# An antibody Fv against a DUF2249 domain

The binder covers a largely hydrophobic patch of helices and loops, edged by charged residues, on a DUF2249 domain-containing protein from a Lysobacter species. All structures and binding outcomes here are computed, not measured.

Target: MQENAMACGSRPDAPLDLRGLPAPVPMERALAAVERLGAGVDLELLTPQMPYPLIQLLGERGFAVAAERCADGTARLRVRRPAGR

Starting design: VH: DVQLQESGPSLVKPSQTLSLTCSVTGDSNRFLTISWIRKFPGNRLEYMGFVFNEEEIAYNPSLKSRISITRDTSKNQYYLDLNSVTTEDTATYYCANGAATYWGQGTLVTVSA VL: DIVLTQSPATLSVTPGNSVSLSCRASQSVLFFLHWYQQKSHESPRLLIKYASRRASGIPSRFSGSGSGTDFTLSINSVETEDFGMYFCQQVFADHLTFGGGTKLEIK

Predicted structure:
């Protein structure tokens, strides 16, 4: 058996884990964390699925967002607030 | 700004495949998503699906068995295929950016024998 | 699917009066709700995004409010160019859905 997917839930820096929570709680907590995010600082999120609404909103607000789908259908996001905002 | 234009046939026979193209020009944001939406007679709007970042596709579950959305990255064009159409698929078809800030002009497709 | 119910289905108003249009979601969409206007023979026009933020170029007589499941589009002092269809759309779930629309017509 070959493990081709990145192990999205095994990061040493304890990203904000939103998996296993009922809607709309993952989105509420993600938005709160992003609001507190300092300029130039990265935030990592583990989400129950690819969070297209969040990615779209953050892109419109100028955040840098990198997202990857994990093998189990969950996702990992890295979000960075632009400098000077 | 993003500019979008739909193209394709205006008449399709039942049981055939409806194929449309969305051509996209102009400015884009980092997470440009192209959506397909249709408006039925009687003004009901139905979201059909979208393409995110050229590789991720999400479909309306009620259409999932007969819809396909694809992209040609070299032409910045997005394609909609709807299989096995019936007269109930008669509608004006639009493409739009993911935020639906910009909509194409729409193209009326009539499904008739 | 998240169902959006718009009311009333038709609203007749004399220009100069103010109106409110309702959109109710079957489950919470937080603030992830947009409003569109569509006049005859035109493509939809984004009015309000994310419940309360006017889109660029939209007159200040349009405003949006609400969160969760209950949303309102308000038009102060309706003008003759405002008549047409108004739709809400939730952008919370992957399967985006629209309300059935409210027709705003001259009284």
């Amino acid at each position: 058996m070959q493990e081709n997917a990145m192990a999205c839930g095994s990061r040493p820096d304890a990203p904000l884990d939103l998996r296993g929570l009922p809607a709309p709680v993952p989105m509420e907590r993600a938005l709160a964390a992003v609001e507190r995010l300092g300029a130039g600082v990265d935030l990592e999120l583990l989400t129950p699925q690819m969070p297209y609404p969040l990615i779209q909103l953050l892109g419109e607000r100028g955040f840098a967002v990198a997202a990857e789908r994990c093998a189990d259908g969950t996702a990992r996001l890295r979000v960075r607030r632009p400098a000077g905002r | 700004d993003v500019q979008l234009q739909e193209s394709g046939p205006s008449l399709v026979k039942p049981s055939q495949t409806l194929s449309l193209t969305c051509s996209v020009t102009g400015d884009s944001n980092r997470f440009l998503t192209i959506s397909w939406i249709r408006k039925f007679p009687g003004n009901r709007l139905e979201y059909m699906g979208f393409v995110f970042n050229e590789e991720e596709i999400a479909y309306n579950p009620s259409l999932k068995s007969r819809i396909s959305i694809t992209r040609d990255t070299s032409k910045n064009q997005y394609y909609l295929d709807l299989n096995s159409v019936t007269t109930e698929d008669t509608a004006t078809y639009y493409c739009a950016n993911g935020a639906a800030t910009y909509w194409g002009q729409g193209t009326l497709v009539t499904v008739s024998a | 699917d998240i169902v959006l119910t718009q009311s009333p289905a038709t609203l007749s108003v004399t220009p100069g009066n103010s109106v409110s249009l309702s959109c109710r979601a079957s489950q919470s969409v937080l603030f992830f709700l947009h409003w569109y206007q569509q006049k005859s023979h035109e493509s939809p026009r984004l009015l309000i995004k994310y419940a309360s933020r006017r889109a660029s170029g939209i007159p200040s007589r349009f405003s949006g409010s609400g969160s969760g499941t209950d949303f309102t589009l308000s038009i102060n002092s309706v003008e003759t160019e405002d008549f047409g269809m108004y739709f809400c759309q939730q952008v919370f779930a992957d399967h985006l859905t629209f309300g059935g629309g409210t027709k705003l017509e001259i009284k």

H: and L: mark the binder's heavy and light chains, each numbered sequentially; unprefixed residues belong to the target. The starting design is the first lead.

Variant 1. The H:p.Glu56Tyr, L:p.Phe32Trp, L:p.Asp94Leu variant is predicted to underperform the current lead badly. No reliable pose emerges. In the lead, H:Glu56 (CDR-H2) hydrogen-bonds to Tyr52 and pairs with Arg69, L:Phe32 (CDR-L1) lies against Met27, Leu31, Pro53 and Leu57, and L:Asp94 (CDR-L3) meets Tyr52. Lost charge or crowding could be responsible.

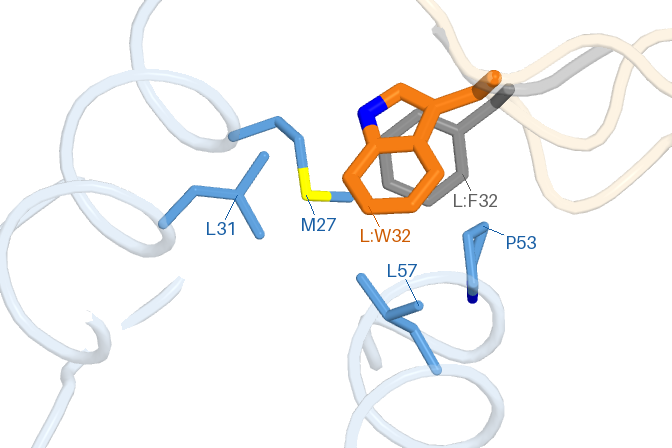
L:p.Phe32Trp overlaid on the earlier pose by Met27, Leu31, Pro53 and Leu57, with the old side chain gray, the new orange and the target blue. These views use one predicted model apiece and draw its polar contacts as dashes; a bond that most other predictions lack is treated as absent in the text.

Variant 2. Two replacements are made: H:p.Glu56Phe and L:p.Lys49Tyr. The computed outcome is a steep decline, with no dependable pose. Framework residue L:Lys49 only grazes Glu60 in the lead, so losing the H:Glu56 salt bridge and hydrogen bond seems the likelier cause.

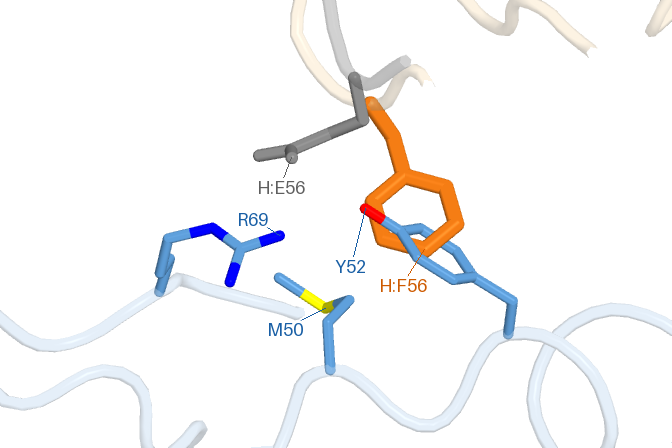
H:p.Glu56Phe overlaid on the earlier pose near Met50, Tyr52 and Arg69.

Variant 3. According to the model, H:p.Ile57Thr, H:p.Ala58Val and L:p.Leu96Pro together likely enhance binding. H:Val58 in CDR-H2 reaches Tyr52, which the smaller alanine does not, plausibly adding hydrophobic burial. Neither the neighboring H:57 nor L:96 in CDR-L3 holds a contact before or after. This variant becomes the current lead.

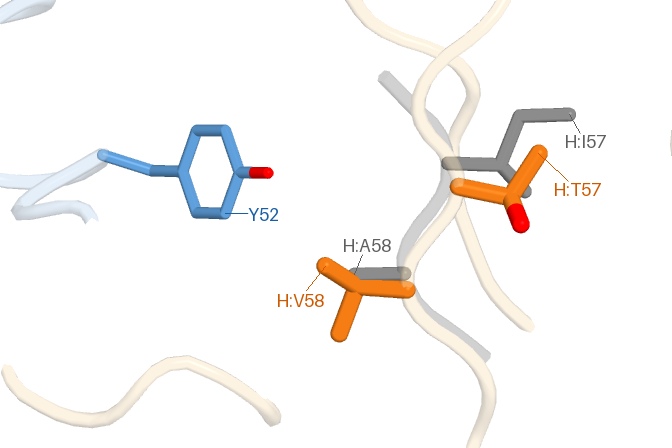
H:p.Ala58Val and H:p.Ile57Thr with Tyr52.

Variant 4. With H:p.Phe52Trp, L:p.Phe32Trp and L:p.Tyr50Arg, the binder is expected to bind much less strongly. Its placement is uncertain. In the lead, H:Phe52 (CDR-H2) rests on Tyr52 and Ile55, and L:Tyr50 (CDR-L2) on Leu57 and Glu60. The tryptophans may be too bulky, and arginine may cover Leu57 poorly.

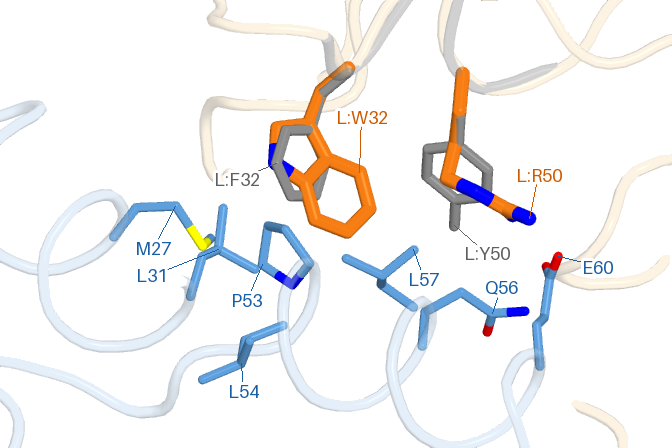
L:p.Phe32Trp and L:p.Tyr50Arg overlaid on the earlier pose near Met27, Pro53, Leu57 and Glu60.

Variant 5. The H:p.Phe52Asn, L:p.Leu30Met, L:p.Tyr50Arg variant falls far behind the current lead in predicted binding. No convincing pose is found. Two aromatic rings give way to polar groups, while flexible methionine replaces the CDR-L1 leucine that sits against Pro24, Met27 and Glu28. Reduced hydrophobic cover is a plausible cause.

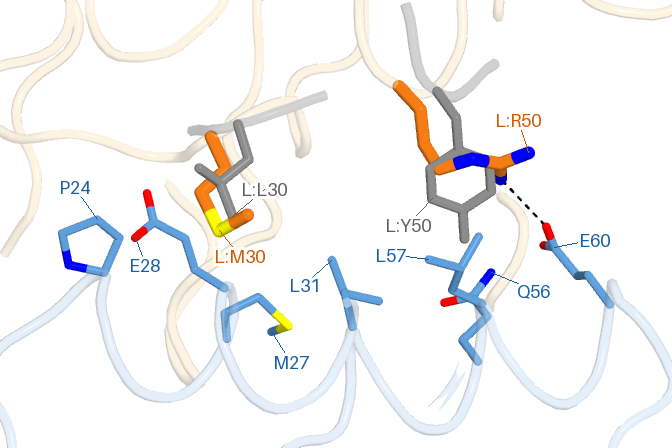
L:p.Leu30Met and L:p.Tyr50Arg near Pro24, Met27, Glu28, Leu57 and Glu60.

Variant 6. The binder receives H:p.Phe52Tyr and L:p.Phe32Ser. The modelled outcome is a large decline, without a trustworthy pose. Tyrosine preserves the ring facing Tyr52 and Ile55, whereas serine is probably too small and polar to fill the L:Phe32 site, making it the stronger suspect.

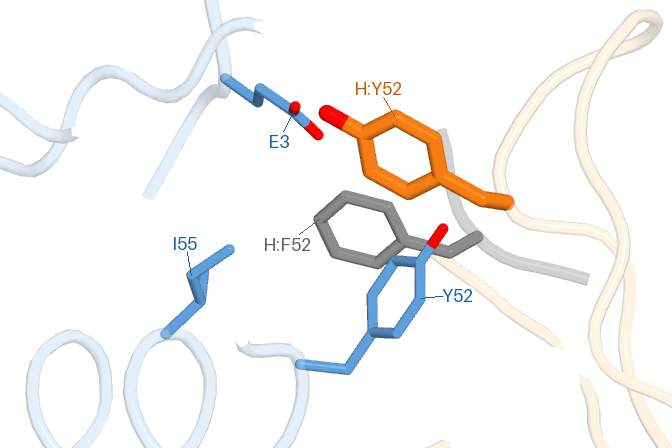
H:p.Phe52Tyr overlaid on the earlier pose near Glu3, Tyr52 and Ile55.

Variant 7. The model suggests that H:p.Thr33Ser, H:p.Phe52Tyr and L:p.Ala93Thr likely enhance binding. H:Tyr52 keeps the packing on Tyr52 and Ile55, H:Ser33 (CDR-H1) newly brushes Gln56, and L:93 (CDR-L3) still skims Pro53. Elsewhere, the L:Tyr50 contact with Glu60 and an L:Asp94 hydrogen bond to Gln49 disappear, so the contacts do not explain the gain. This becomes the current lead, which strengthens the case against serine in variant 6.

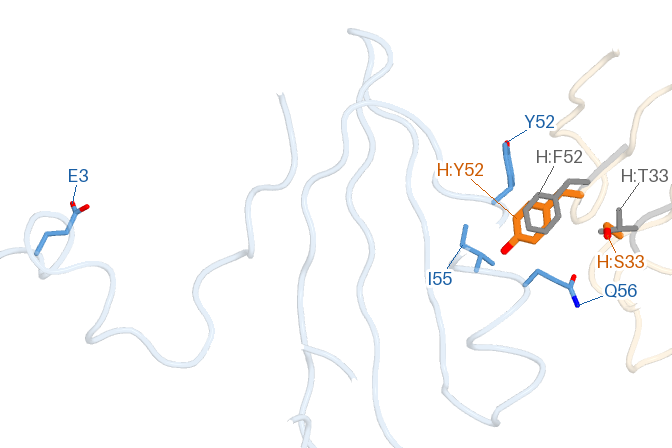
H:p.Phe52Tyr and H:p.Thr33Ser near Tyr52, Ile55 and Gln56.

Variant 8. Edited by H:p.Tyr52Gln, L:p.Leu30Thr and L:p.Phe32Ser, the binder is predicted to bind far less strongly. The model cannot settle on a pose. Each replacement puts a smaller, more polar side chain at a packing position, probably uncovering hydrophobic surface around both Tyr52 and Met27.

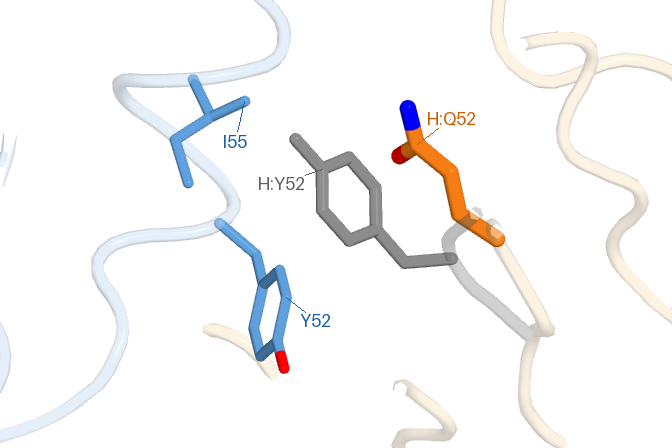
H:p.Tyr52Gln overlaid on the earlier pose beside Tyr52 and Ile55.

Variant 9. The L:p.Phe32Leu, L:p.Tyr50Phe, L:p.Phe92Leu variant greatly underperforms the current lead in modelled binding. L:Phe50 retains Leu57, and L:Leu92 (CDR-L3) retains Pro24 and Met27. L:Leu32, however, keeps only Met27, losing Leu31, Pro53 and Leu57. This suggests that the site needs a ring's breadth as well as hydrophobicity.

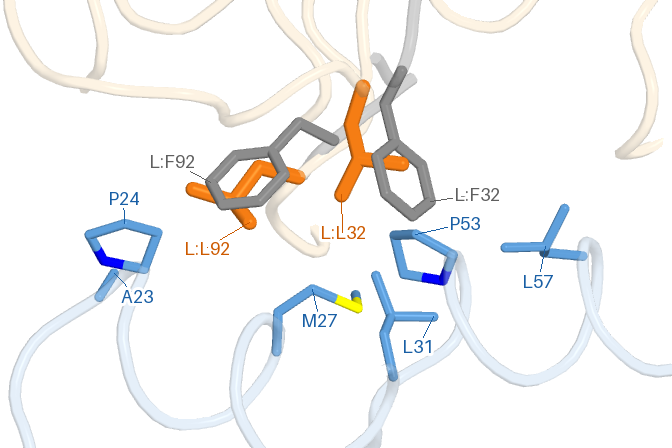
L:p.Phe92Leu and L:p.Phe32Leu near Pro24, Met27, Leu31, Pro53 and Leu57.

Variant 10. The replacements are H:p.Phe50His, L:p.Leu30Tyr and L:p.Phe92Ile. The predicted outcome is a sharp decline. H:50 (CDR-H2) loses Tyr52, L:Tyr30 gives up Met27 while hydrogen-bonding to Glu28, and L:Ile92 only grazes Pro24, Met27 and Pro53. H:Tyr52 also leaves Ile55. New packing of L:Lys49 on Glu60 and L:Asp94 on Pro53 apparently cannot compensate.

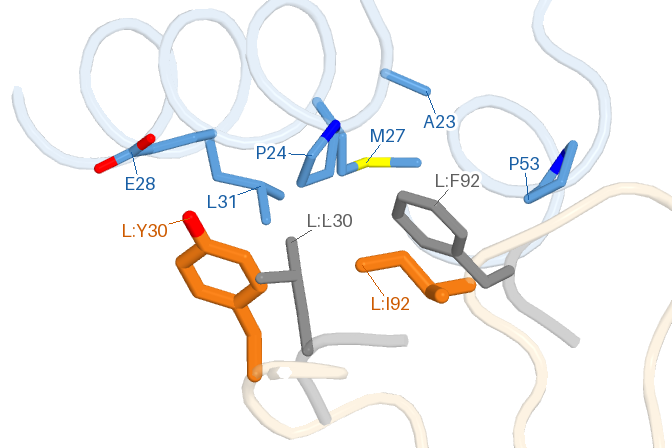
L:p.Leu30Tyr and L:p.Phe92Ile near Pro24, Met27, Glu28 and Pro53.

Variant 11. By the model's account, H:p.Ala99Ser and L:p.Asp94Asn likely enhance binding. H:99 (CDR-H3) remains in faint contact with Gln56 and Glu60. Where L:Asp94 skims the Gln49–Pro53 stretch, L:Asn94 hydrogen-bonds to the backbone of Met50 and Tyr52 and packs against Tyr52. Unlike a carboxylate, its neutral amide can donate hydrogen bonds, which may explain the gain. This becomes the current lead.

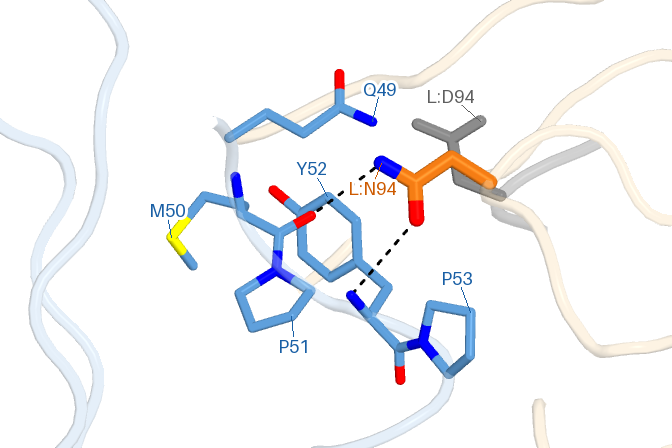
L:p.Asp94Asn beside Gln49, Met50, Pro51, Tyr52 and Pro53.

Variant 12. Given H:p.Gly98Arg, L:p.Leu30Pro and L:p.Asn94Ser, the binder is expected to bind much less strongly. H:Arg98 (CDR-H3) turns a slight touch on Gln56 into packing, but L:Pro30 keeps only Pro24, and the shorter L:Ser94 loses the backbone hydrogen bonds. The lead's salt bridge between L:Lys49 and Glu60 also goes. These losses probably outweigh the added contact.

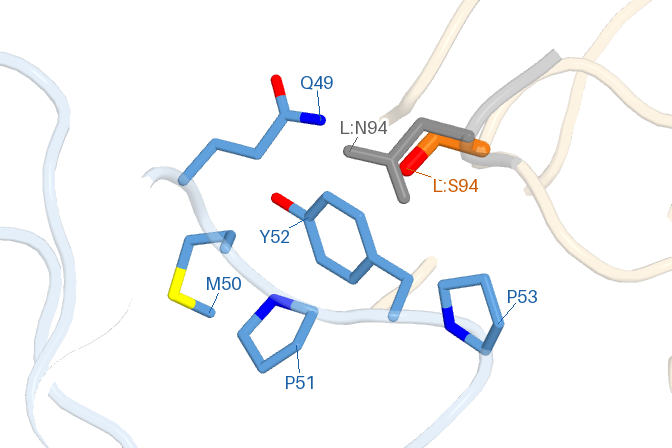
L:p.Asn94Ser beside Gln49, Met50, Pro51, Tyr52 and Pro53.

Variant 13. The H:p.Val58Pro, L:p.Phe31Trp, L:p.Asn94Lys variant trails the current lead by a wide predicted margin. No reliable pose results. In the lead, H:Val58 and L:Asn94 both engage Tyr52, while L:Phe31 (CDR-L1) covers Leu31 and Leu57. Backbone strain from proline, tryptophan's bulk or the lost amide could each contribute.

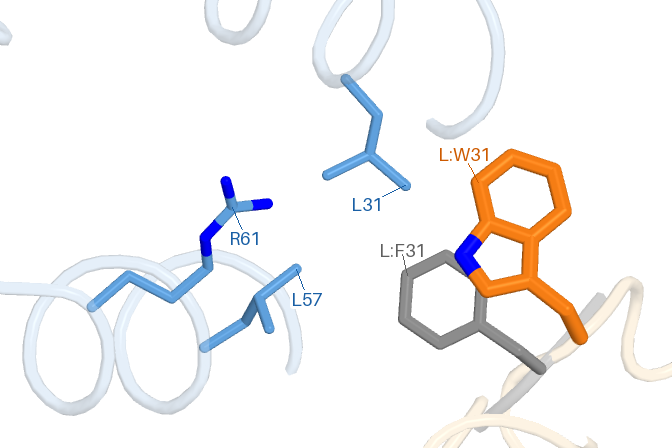
L:p.Phe31Trp near Leu31, Leu57 and Arg61.

Variant 14. Two changes are made: H:p.Glu56Ile and L:p.Leu30Tyr. The computed outcome is a large decline. Isoleucine can neither hydrogen-bond to Tyr52 nor pair with Arg69, and merely brushes them. L:Tyr30 again trades Met27 packing for a hydrogen bond to Glu28, probably a poor exchange.

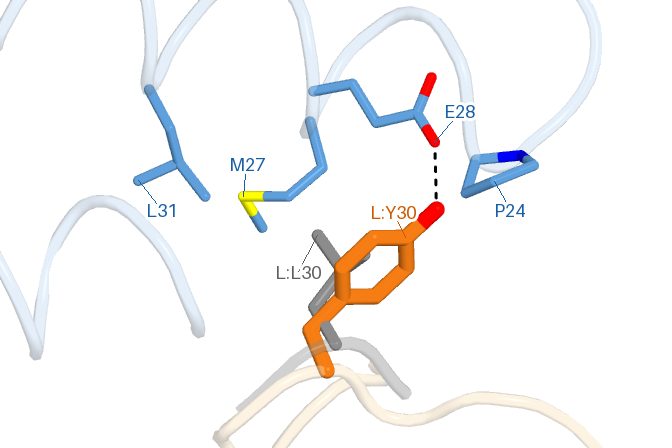
L:p.Leu30Tyr near Pro24, Met27, Glu28 and Leu31.

Variant 15. The model indicates that H:p.Val58Thr, L:p.Tyr50Asn and L:p.Val91Ile likely diminish binding greatly. The more polar H:Thr58 and L:Asn50 hardly reach Tyr52 and Leu57, respectively, while L:91 (CDR-L3) still skims Pro53. L:Phe32 loses Pro53, and the L:Lys49 salt bridge breaks. Looser packing is the likely explanation.

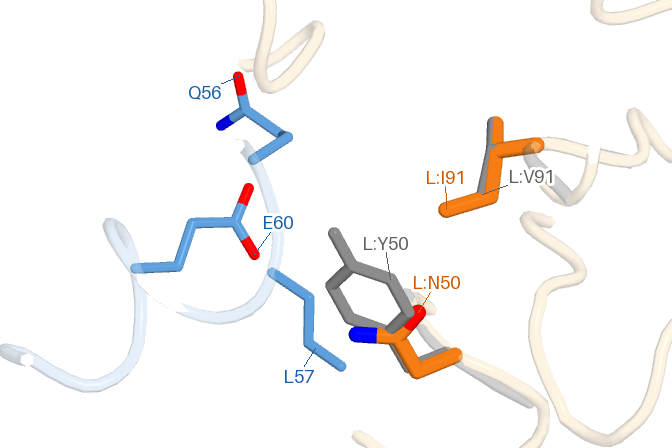
L:p.Tyr50Asn and L:p.Val91Ile, with Gln56, Leu57 and Glu60.

Variant 16. With H:p.Gly98Pro and L:p.Lys49Asn, the binder is predicted to bind about as strongly. H:98 grazes Gln56 either way. L:Asn49 gives up the salt bridge to Glu60, suggesting that this pairing contributes little, unless proline offsets its loss. The current lead stays.

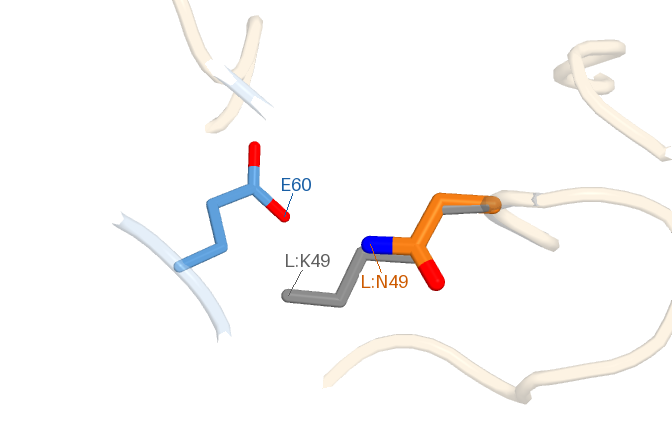
L:p.Lys49Asn beside Glu60.

Variant 17. The H:p.Ser99Gly, L:p.Val91Pro, L:p.His95Asn variant parallels the current lead in predicted binding. H:99 still brushes Gln56 and Glu60, L:91 still brushes Pro53, and L:95 (CDR-L3) has no lasting contact before or after. These marginal positions appear tolerant, and the replacements are not kept.

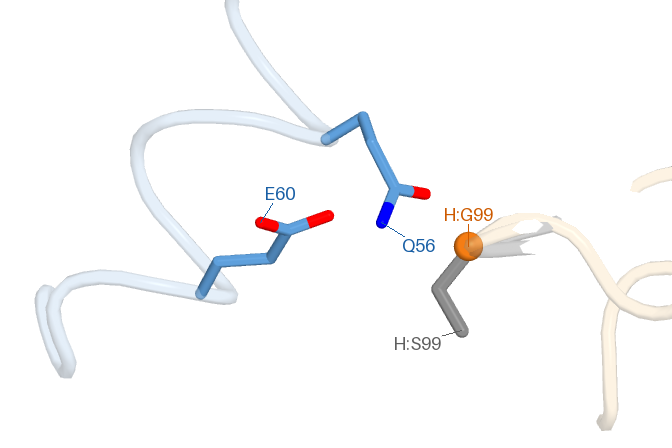
H:p.Ser99Gly near Gln56 and Glu60.

The best design overall is variant 11, which includes the replacements from variants 3 and 7. It has a confidently modelled interface and is predicted to bind far better than the start.

Final design: VH: DVQLQESGPSLVKPSQTLSLTCSVTGDSNRFLSISWIRKFPGNRLEYMGFVYNEEETVYNPSLKSRISITRDTSKNQYYLDLNSVTTEDTATYYCANGSATYWGQGTLVTVSA VL: DIVLTQSPATLSVTPGNSVSLSCRASQSVLFFLHWYQQKSHESPRLLIKYASRRASGIPSRFSGSGSGTDFTLSINSVETEDFGMYFCQQVFTNHPTFGGGTKLEIK

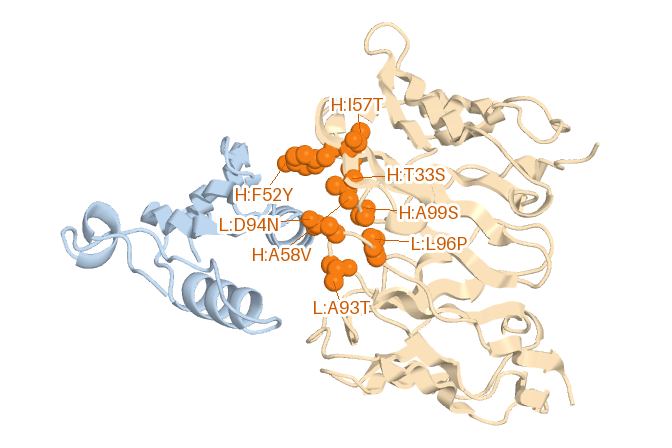
The final complex, with the target pale blue, the binder pale orange and side chains that differ from the start as orange spheres.

Because replacements come in groups, preferences at single positions are inferences. The predictions favor close hydrophobic cover of Pro24, Met27, Leu31, Pro53 and Leu57, supplied by leucine at L:30, phenylalanine at L:31, L:32 and L:92, and tyrosine at L:50. Around target Tyr52, they favor aromatic rings at H:50 and H:52 and valine at H:58. They also favor two polar anchors: glutamate at H:56 for Tyr52 and Arg69, and asparagine at L:94 for the backbone of Met50 and Tyr52. L:49, L:91, L:95, H:98 and H:99 appear to allow some variation.

The predictions argue against shrinking the aromatic side chains or enlarging them to tryptophan, removing the H:56 charge, and trading hydrophobic packing for polar contacts at the edge. Every variant that alters L:Leu30, L:Phe32, L:Tyr50 or H:Glu56 is predicted to bind far worse.